Q: What is the starting design, and how does it sit on its target?

A: It is a nanobody against a tetratricopeptide repeat protein from Acidobacteriota. All structures and outcomes here are computed, not measured.

Target: MFELKRLSMSAIPAALARAERYRLLNEPEEAQSICEDILHVDPSNRDAIVTLILALTDAFPRGAGNAVSRAQEYVAKLGSEYERSYYAGIVAERRARALLDRGGPGRALPAGDWLREAMRAFERAEAVKPVDNDDALLRWNACVRLFQHHPELMVTDEERTAPLMLE

Starting nanobody: EVQLVESGGGLVQAGGSLRLSCAASGFTFSNSLVYWYRQAPGKEREWVAAIYLQGDTSYADSVKGRFTISRDNSKNTVYLQMNSLKPEDTAVYYCNVRNYSDDDDDNEYWGQGTQVTVSS

The two are predicted to dock like this:
């Protein structure tokens, strides 16, 4: 039976750099594998958690099983309220974008819901942001522009009436 | 099998309180957006309150400050605490859930409703 081997602690910086490179090469499964090896020996490594979250979101357009749920689990492990809020927003925004890439009216309602989740998360991140960090503001503006390009998403829950076909 | 069961409705005098429950089986609320709607006789169904994936809440202006939505994941249940009830709150209250599992399993569920009657 084959078993996983443990990464040496001194190899972590190089392993992280390789995981980030695999993301840039559009090989997110390889980046995920490396981040898991890092987290096995260093469970609180923030850079590995962030890289793993991003690699999981890279899989969203491919319909990659439980990637959304796994990304959310790793967001919860981030240590600061800012990071949890900011990366919750990133996960939600990338989910919305993946749903939009599939197209069709059946994707608009869930894509709009995810995009609003992203915007709520970026507002929370902005409320607790580090000094001189406007990353969440930049993502909020990106979400607004996505709404402008996709007017079919503008129906809000506040404006919605119940479907007439409800039993 | 997925079920949503609302409970907690009833008759109450104006100024009183009720707590509605929406209990789910067959999925977890941790991956869900949960809404309360209400429909008075002869009127269109209107949105009342929402609780989002990350726990943020929002409320219709007509209930803001009087109603509170909350979620208890250990009981897989969402609540609507209704205080300072008015006769115009009389309606059937519905729980609506949009469950977002992975990519292709976006599901919407409605409960059957629970009657709230507020007498003057």
């Amino acid at each position: 039976m084959f078993e996983l081997k443990r990464l040496s602690m001194s190899a972590i910086p190089a392993a992280l750099a390789r995981a980030e490179r695999y993301r840039l090469l559009n090989e997110p499964e390889e980046a995920q594998s490396i981040c898991e090896d890092i987290l096995h020996v260093d469970p609180s490594n923030r850079d590995a958690i962030v890289t793993l979250i991003l690699a999981l979101t890279d899989a969203f357009p491919r319909g990659a099983g439980n990637a959304v749920s796994r990304a959310q689990e790793y967001v919860a492990k981030l240590g600061s309220e800012y990071e949890r809020s900011y990366y919750a927003g990133i996960v939600a925004e990338r989910r919305a974008r993946a749903l939009l890439d599939r197209g069709g009216p059946g994707r608009a309602l869930p894509a709009g819901d995810w995009l609003r989740e992203a915007m709520r998360a970026f507002e929370r991140a902005e409320a607790v942001k580090p000094v001189d960090n406007d990353d969440a503001l930049l993502r909020w503006n990106a979400c607004v522009r996505l709404f402008q390009h996709h007017p079919e998403l503008m129906v809000t829950d506040e404006e919605r009436t119940a479907p007439l076909m409800l039993e | 099998e997925v079920q949503l069961v609302e409970s907690g409705g009833g008759l109450v005098q104006a100024g009183g309180s009720l707590r509605l429950s929406c209990a789910a089986s067959g999925f977890t609320f941790s991956n869900s957006l949960v809404y309360w709607y209400r429909q008075a006789p002869g009127k269109e169904r209107e949105w009342v309150a929402a609780i989002y994936l990350q726990g943020d809440t929002s409320y219709a202006d007509s209930v803001k400050g009087r109603f509170t939505i909350s979620r208890d994941n250990s009981k897989n249940t969402v609540y609507l605490q209704m205080n300072s009830l008015k006769p115009e709150d009389t309606a059937v209250y519905y729980c609506n859930v949009r469950n977002y599992s992975d990519d292709d399993d976006d599901n919407e569920y409605w409960g059957q409703g629970t009657q709230v009657t507020v007498s003057s």

Numbering is sequential along each chain, not by an antibody scheme. CDR1 and CDR2 lie against the target helix bearing Asp113, Trp114, Glu117, Arg120 and Arg124. CDR3 reaches the target's Asn66, Arg102 and Arg107, while framework residues touch the stretch around its Ala162.

Q: What does Y52D+D104Q+E108Y do? Binder Tyr52 rests on target Arg120, Asp104 pairs with target Arg102 and Arg107, and Glu108 with target Arg160.

A: It is predicted to impair binding severely. No reliable placement emerges, though removing two acids that pair with arginines is a plausible cause.

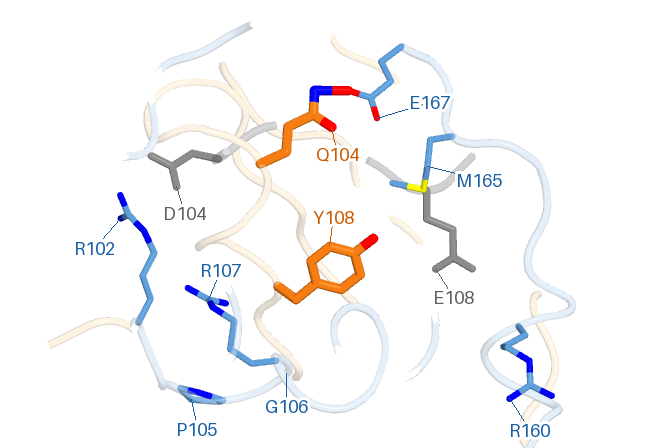
D104Q and E108Y near target Arg102, Arg107 and Arg160, with old side chains gray, new ones orange and target residues blue. Each close-up shows one of several predicted models, with close polar atoms joined by dashes; the text goes by what most predictions agree on, which may be fewer bonds.

Q: And L53K+Y100W+S101Y? Binder Leu53 contacts target Trp114 and Glu117. Tyr100 lies against target Pro110 and Trp114 and hydrogen-bonds to Asp113, while Ser101 grazes target Arg95.

A: The modelled interaction gets much weaker. The nanobody's position is too uncertain to tell which replacement is responsible.

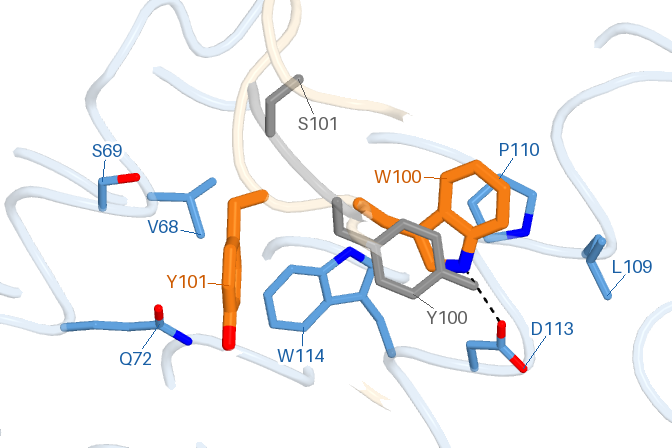
Y100W and S101Y near target Ser69, Pro110, Asp113 and Trp114.

Q: What about Q54W+E108D? Binder Gln54 hydrogen-bonds to target Arg124, and Glu108 pairs with target Arg160.

A: This is expected to hurt. Asp108 keeps the salt bridge, but Trp54 leaves Arg124 for target Gln72, Val75 and Ala88. Binder Asp56 also stops packing against Arg124, so a looser hold there may matter.

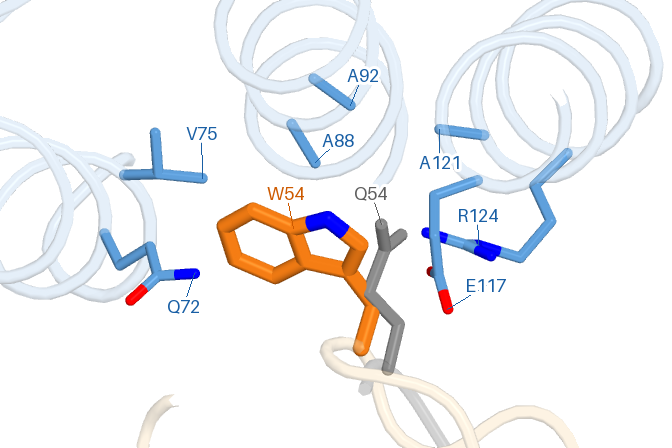
Q54W among target Gln72, Val75, Ala88 and Arg124.

Q: How does R98K+Y100F+D102L fare? Binder Arg98 bridges target Asp113 and Asp157, Tyr100 hydrogen-bonds to Asp113, and Asp102 touches target Gly65 and Asn66.

A: It is far less likely to bind, by the model, which finds no dependable arrangement. Lysine has fewer hydrogen-bond donors than arginine and phenylalanine lacks the hydroxyl, so both links to Asp113 may suffer.

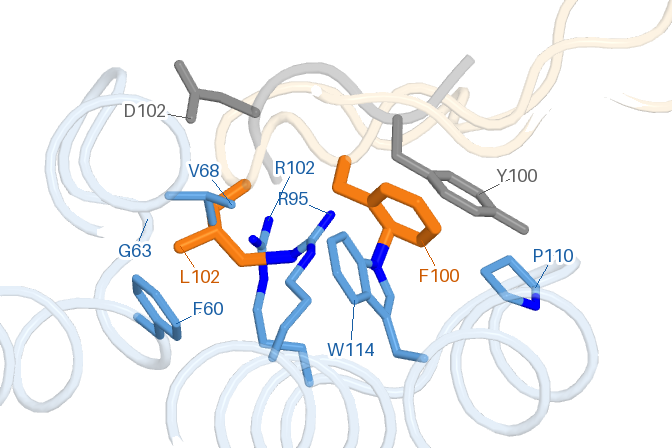
D102L and Y100F near target Val68, Arg95, Pro110 and Trp114.

Q: What of L33F+V34S? Binder Leu33 touches target Asp113, and Val34 has no lasting contact.

A: The pair is predicted to improve binding and becomes the parent, the design later replacements build on. Phe33 spans target Asp113, Trp114 and Glu117, and the nanobody shifts so that its Tyr35 hydrogen-bonds to Asp113. The ring's broader coverage probably helps, though Ser34, still without steady contact, could act indirectly.

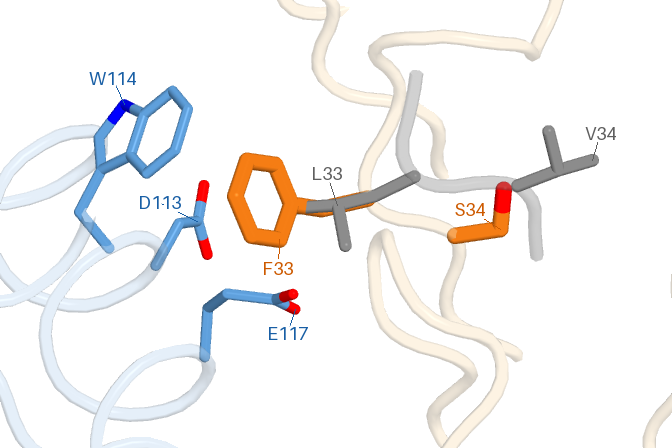
L33F and V34S by target Asp113, Trp114 and Glu117.

Q: With binder Phe33 on that patch, Tyr100 bonded to target Asp113 and Asp102 now bonded to target Val68 and Ser69, what does F33Y+Y100M+D102S do?

A: It is expected to be a weaker binder. Tyr33 adds hydrogen bonds to the target's Asp113 backbone, Glu117 and Arg120. However, Met100 touches only target Trp114, Ser102 disengages, and binder Tyr35 loses Asp113 as the nanobody moves. The losses apparently outweigh the gains.

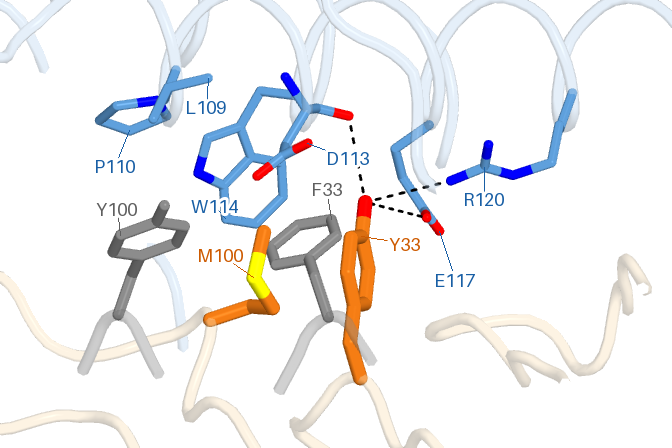
F33Y and Y100M near target Asp113, Trp114, Glu117 and Arg120.

Q: And F33R+D102L, replacing the same ring and the acid at target Ser69?

A: The modelled interaction gets weaker. Arg33 forms a salt bridge with target Glu117, but Leu102 only brushes target Arg95, and binder Tyr35 again leaves Asp113. Leucine's side chain cannot hydrogen-bond, which may cost CDR3 a foothold.

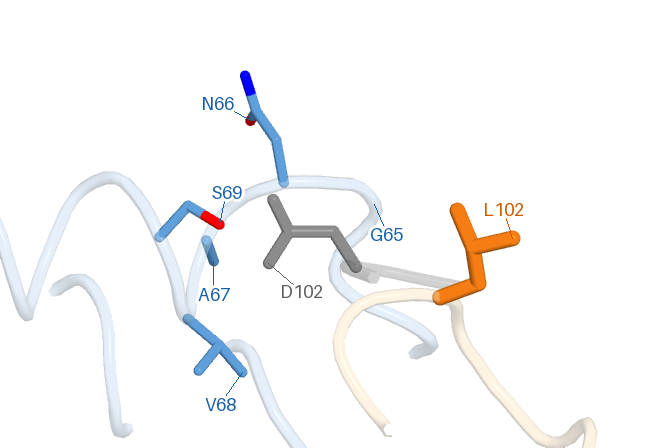
D102L beside target Asn66, Val68 and Ser69.

Q: What about L53I+Q54I+S58D? Binder Leu53 contacts target Trp114 and Glu117, Gln54 contacts Glu117 and Arg124, and Ser58 skims target Thr156 and Glu158.

A: This is expected to help, and it becomes the parent. The nanobody shifts, Ile53 keeps leucine's contacts, and Asp58 makes no steady ones. Ile54 packs against target Glu117, Ala121 and Arg124, with backbone hydrogen bonds to both charged residues. A nonpolar side chain plausibly suits the alanine and its neighbours' carbon stems, although no replacement is isolated.

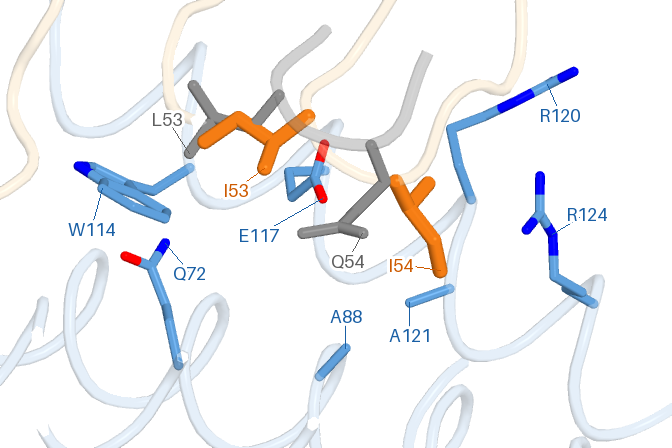
Q54I and L53I against target Trp114, Glu117, Ala121 and Arg124.

Q: How does D56T+T57N+S101W compare? Binder Asp56 pairs with target Arg124, Thr57 grazes target Arg120, and Ser101 bonds backbone to backbone with target Ser69.

A: It is less likely to bind, by the model. Thr56 touches Arg120 but has no salt bridge, Asn57 makes no lasting contact, and Trp101 only skims Ser69. Either lost bond could contribute.

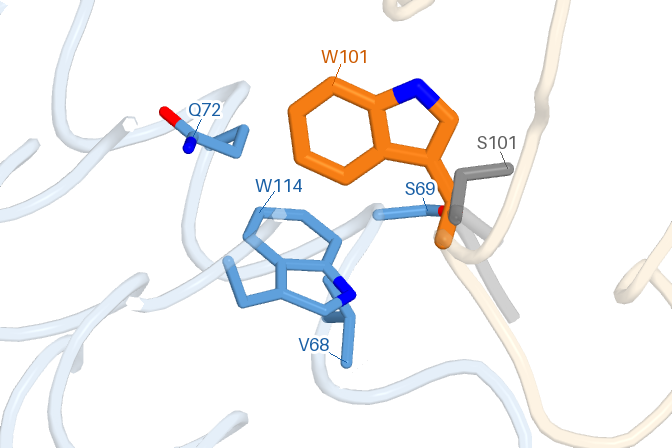
S101W near target Val68, Ser69 and Gln72.

Q: And I54F+S101W+D102S? Binder Ile54 sits by target Ala121 and Arg124, while Ser101 and Asp102 both hold target Ser69.

A: The design is expected to be a much weaker binder. Phe54 leaves Arg124 for target Gln72, Val75, Ala88 and Val91. Trp101 and Ser102 both lose Ser69, suggesting that CDR3 slips from its anchor.

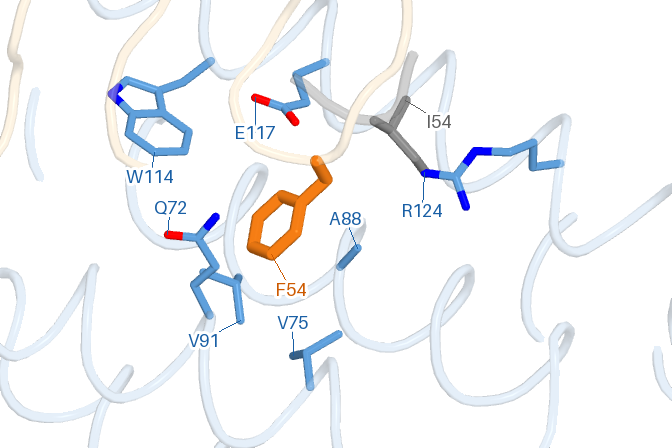
I54F among target Gln72, Val75, Ala88 and Val91.

Q: What does Y52R+D103S do? Binder Tyr52 lies across target Arg116, Glu117 and Arg120, and Asp103 touches target Gly65.

A: It is predicted to impair binding sharply. Arg52 pairs with target Asp157 but sits close to Arg120, where repulsion is likely. Ser103 bonds through its backbone to target Arg95, and binder Tyr35 loses its hydrogen bond to Asp113.

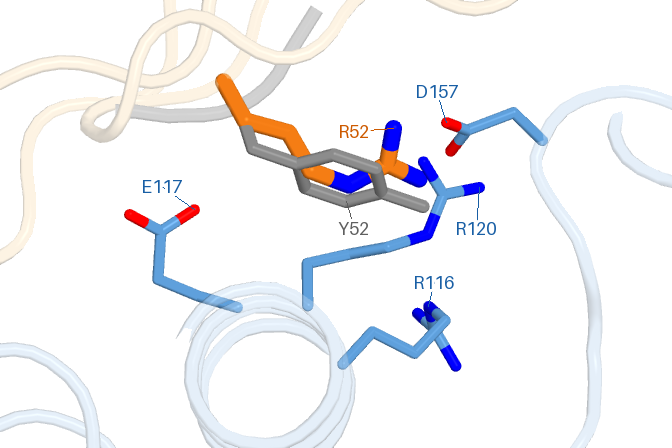
Y52R near target Arg116, Arg120 and Asp157.

Q: What about Y35I+D103S, given binder Tyr35's bond to target Asp113 and Asp103's contact with Gly65?

A: The modelled interaction gets far weaker. Ile35 has no steady contact, binder Phe33 loses target Trp114, and Ser103 again bonds to Arg95. The missing hydroxyl may matter, but this design shares D103S with the previous one, so that replacement is also suspect.

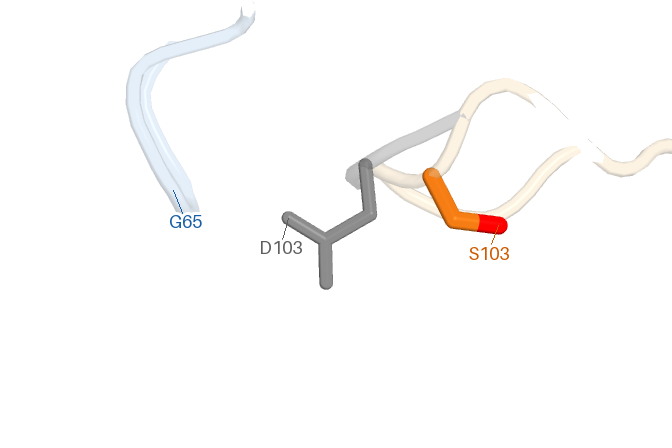
D103S beside target Gly65.

Q: And N96R+R98L? Binder Asn96 has no stable contact, while Arg98 rests on target Leu109 and pairs with Asp113.

A: This is expected to hurt badly. Arg96 reaches Leu109 and Leu98 touches target Pro110 and Asp113, but the salt bridge disappears and binder Tyr100 loses Asp113 too. A nearby arginine apparently cannot stand in for Arg98.

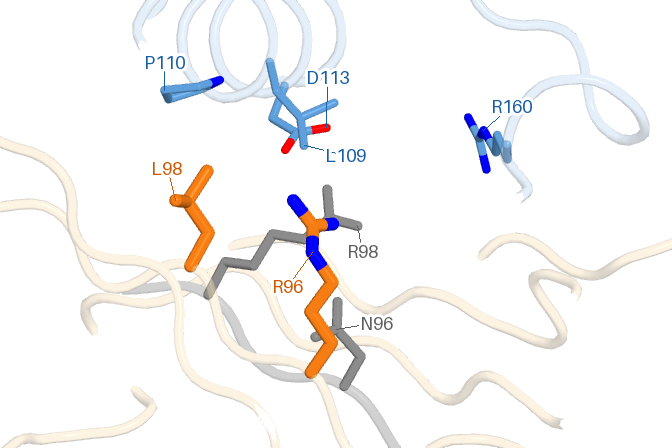
R98L and N96R near target Leu109, Pro110 and Asp113.

Q: How about R98I+S101P, replacing that same arginine and the serine bonded to target Ser69?

A: It is much less likely to bind, by the model, and has no trustworthy placement. Isoleucine cannot form the salt bridge and proline lacks a backbone NH, so both anchors may be affected.

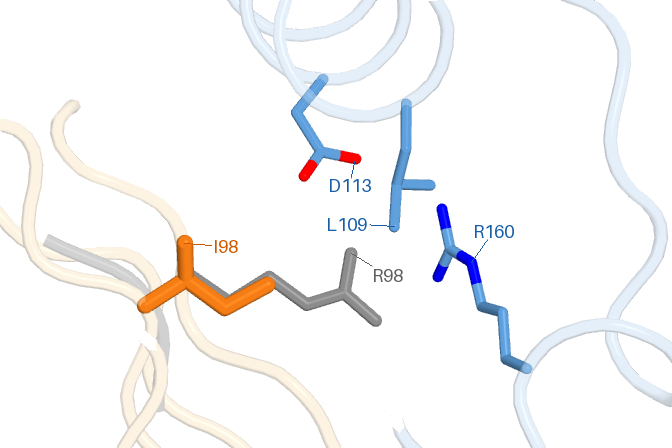
R98I near target Leu109, Asp113 and Arg160.

Q: What does I54W+D56W do? Binder Ile54 contacts target Glu117, Ala121 and Arg124, and Asp56 pairs with Arg124.

A: Predicted binding is essentially unchanged, and the parent stays. Trp54 hydrogen-bonds to target Gln72 and packs against Val75, Ala76 and Ala88, while Trp56 covers Arg120, Ala121 and Arg124. The second ring may fill the space vacated at position 54, offsetting the lost salt bridge.

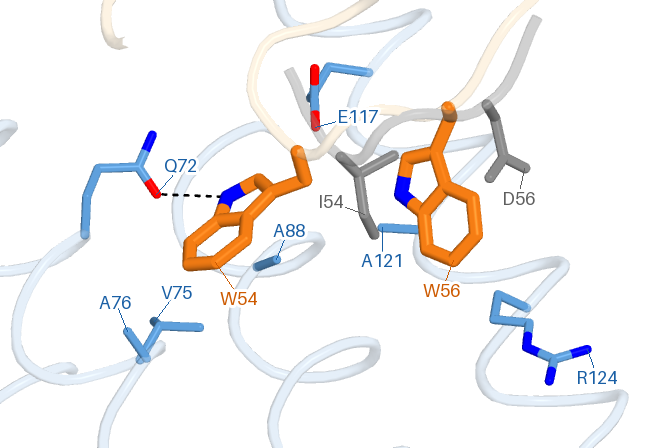
I54W and D56W near target Gln72, Ala88, Ala121 and Arg124.

Q: And I53V+T57I? Binder Ile53 packs against target Trp114 and Glu117, and Thr57 brushes target Arg120.

A: The pair is predicted to impair binding. Ile57 remains peripheral. Val53 keeps its backbone bond to Glu117 but loses the packing, probably because it is too short, and binder Ile54 loses its bond to Arg124.

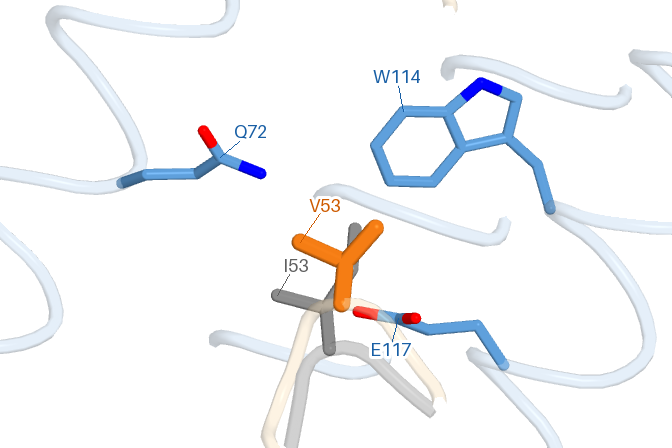
I53V beside target Trp114 and Glu117.

Q: Which design is best overall?

A: The one carrying L33F+V34S+L53I+Q54I+S58D. It has a confidently modelled interface and is expected to be a much stronger binder than the start.

Its sequence: EVQLVESGGGLVQAGGSLRLSCAASGFTFSNSFSYWYRQAPGKEREWVAAIYIIGDTDYADSVKGRFTISRDNSKNTVYLQMNSLKPEDTAVYYCNVRNYSDDDDDNEYWGQGTQVTVSS

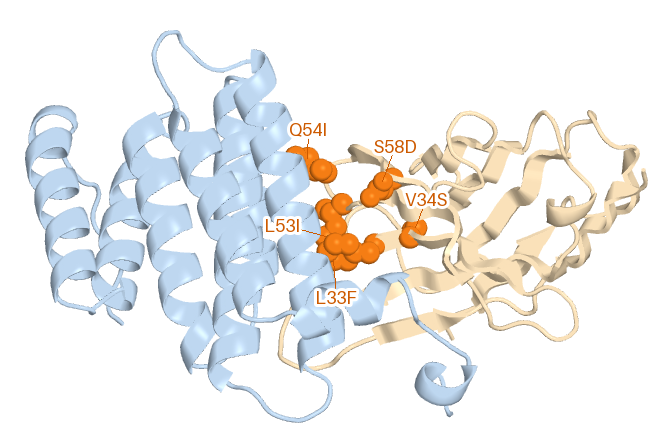
The whole final complex, with the target pale blue, the binder pale orange and side chains that differ from the start as orange spheres.

Q: What does this target want from a binder?

A: The predictions favor surrounding target Asp113 with binder Arg98 for a salt bridge and Tyr35 and Tyr100 for hydrogen bonds. Along the same helix they favor Phe33 and Ile53 against target Trp114 and Glu117, Tyr52 across Arg116 and Arg120, and Ile54 by Ala121. Target Arg124 accepts binder Asp56, or tryptophan there when Trp54 accompanies it. In CDR3, binder Ser101 and Asp102 hold target Ser69, and Asp104 pairs with target Arg102 and Arg107.

The predictions disfavor designs that replace binder Arg98, Tyr100, Asp102 or Asp103, put bulk or proline at 101, shorten 53, or place a positive charge beside target Arg120. Because replacements come in groups, each single-position preference remains an inference.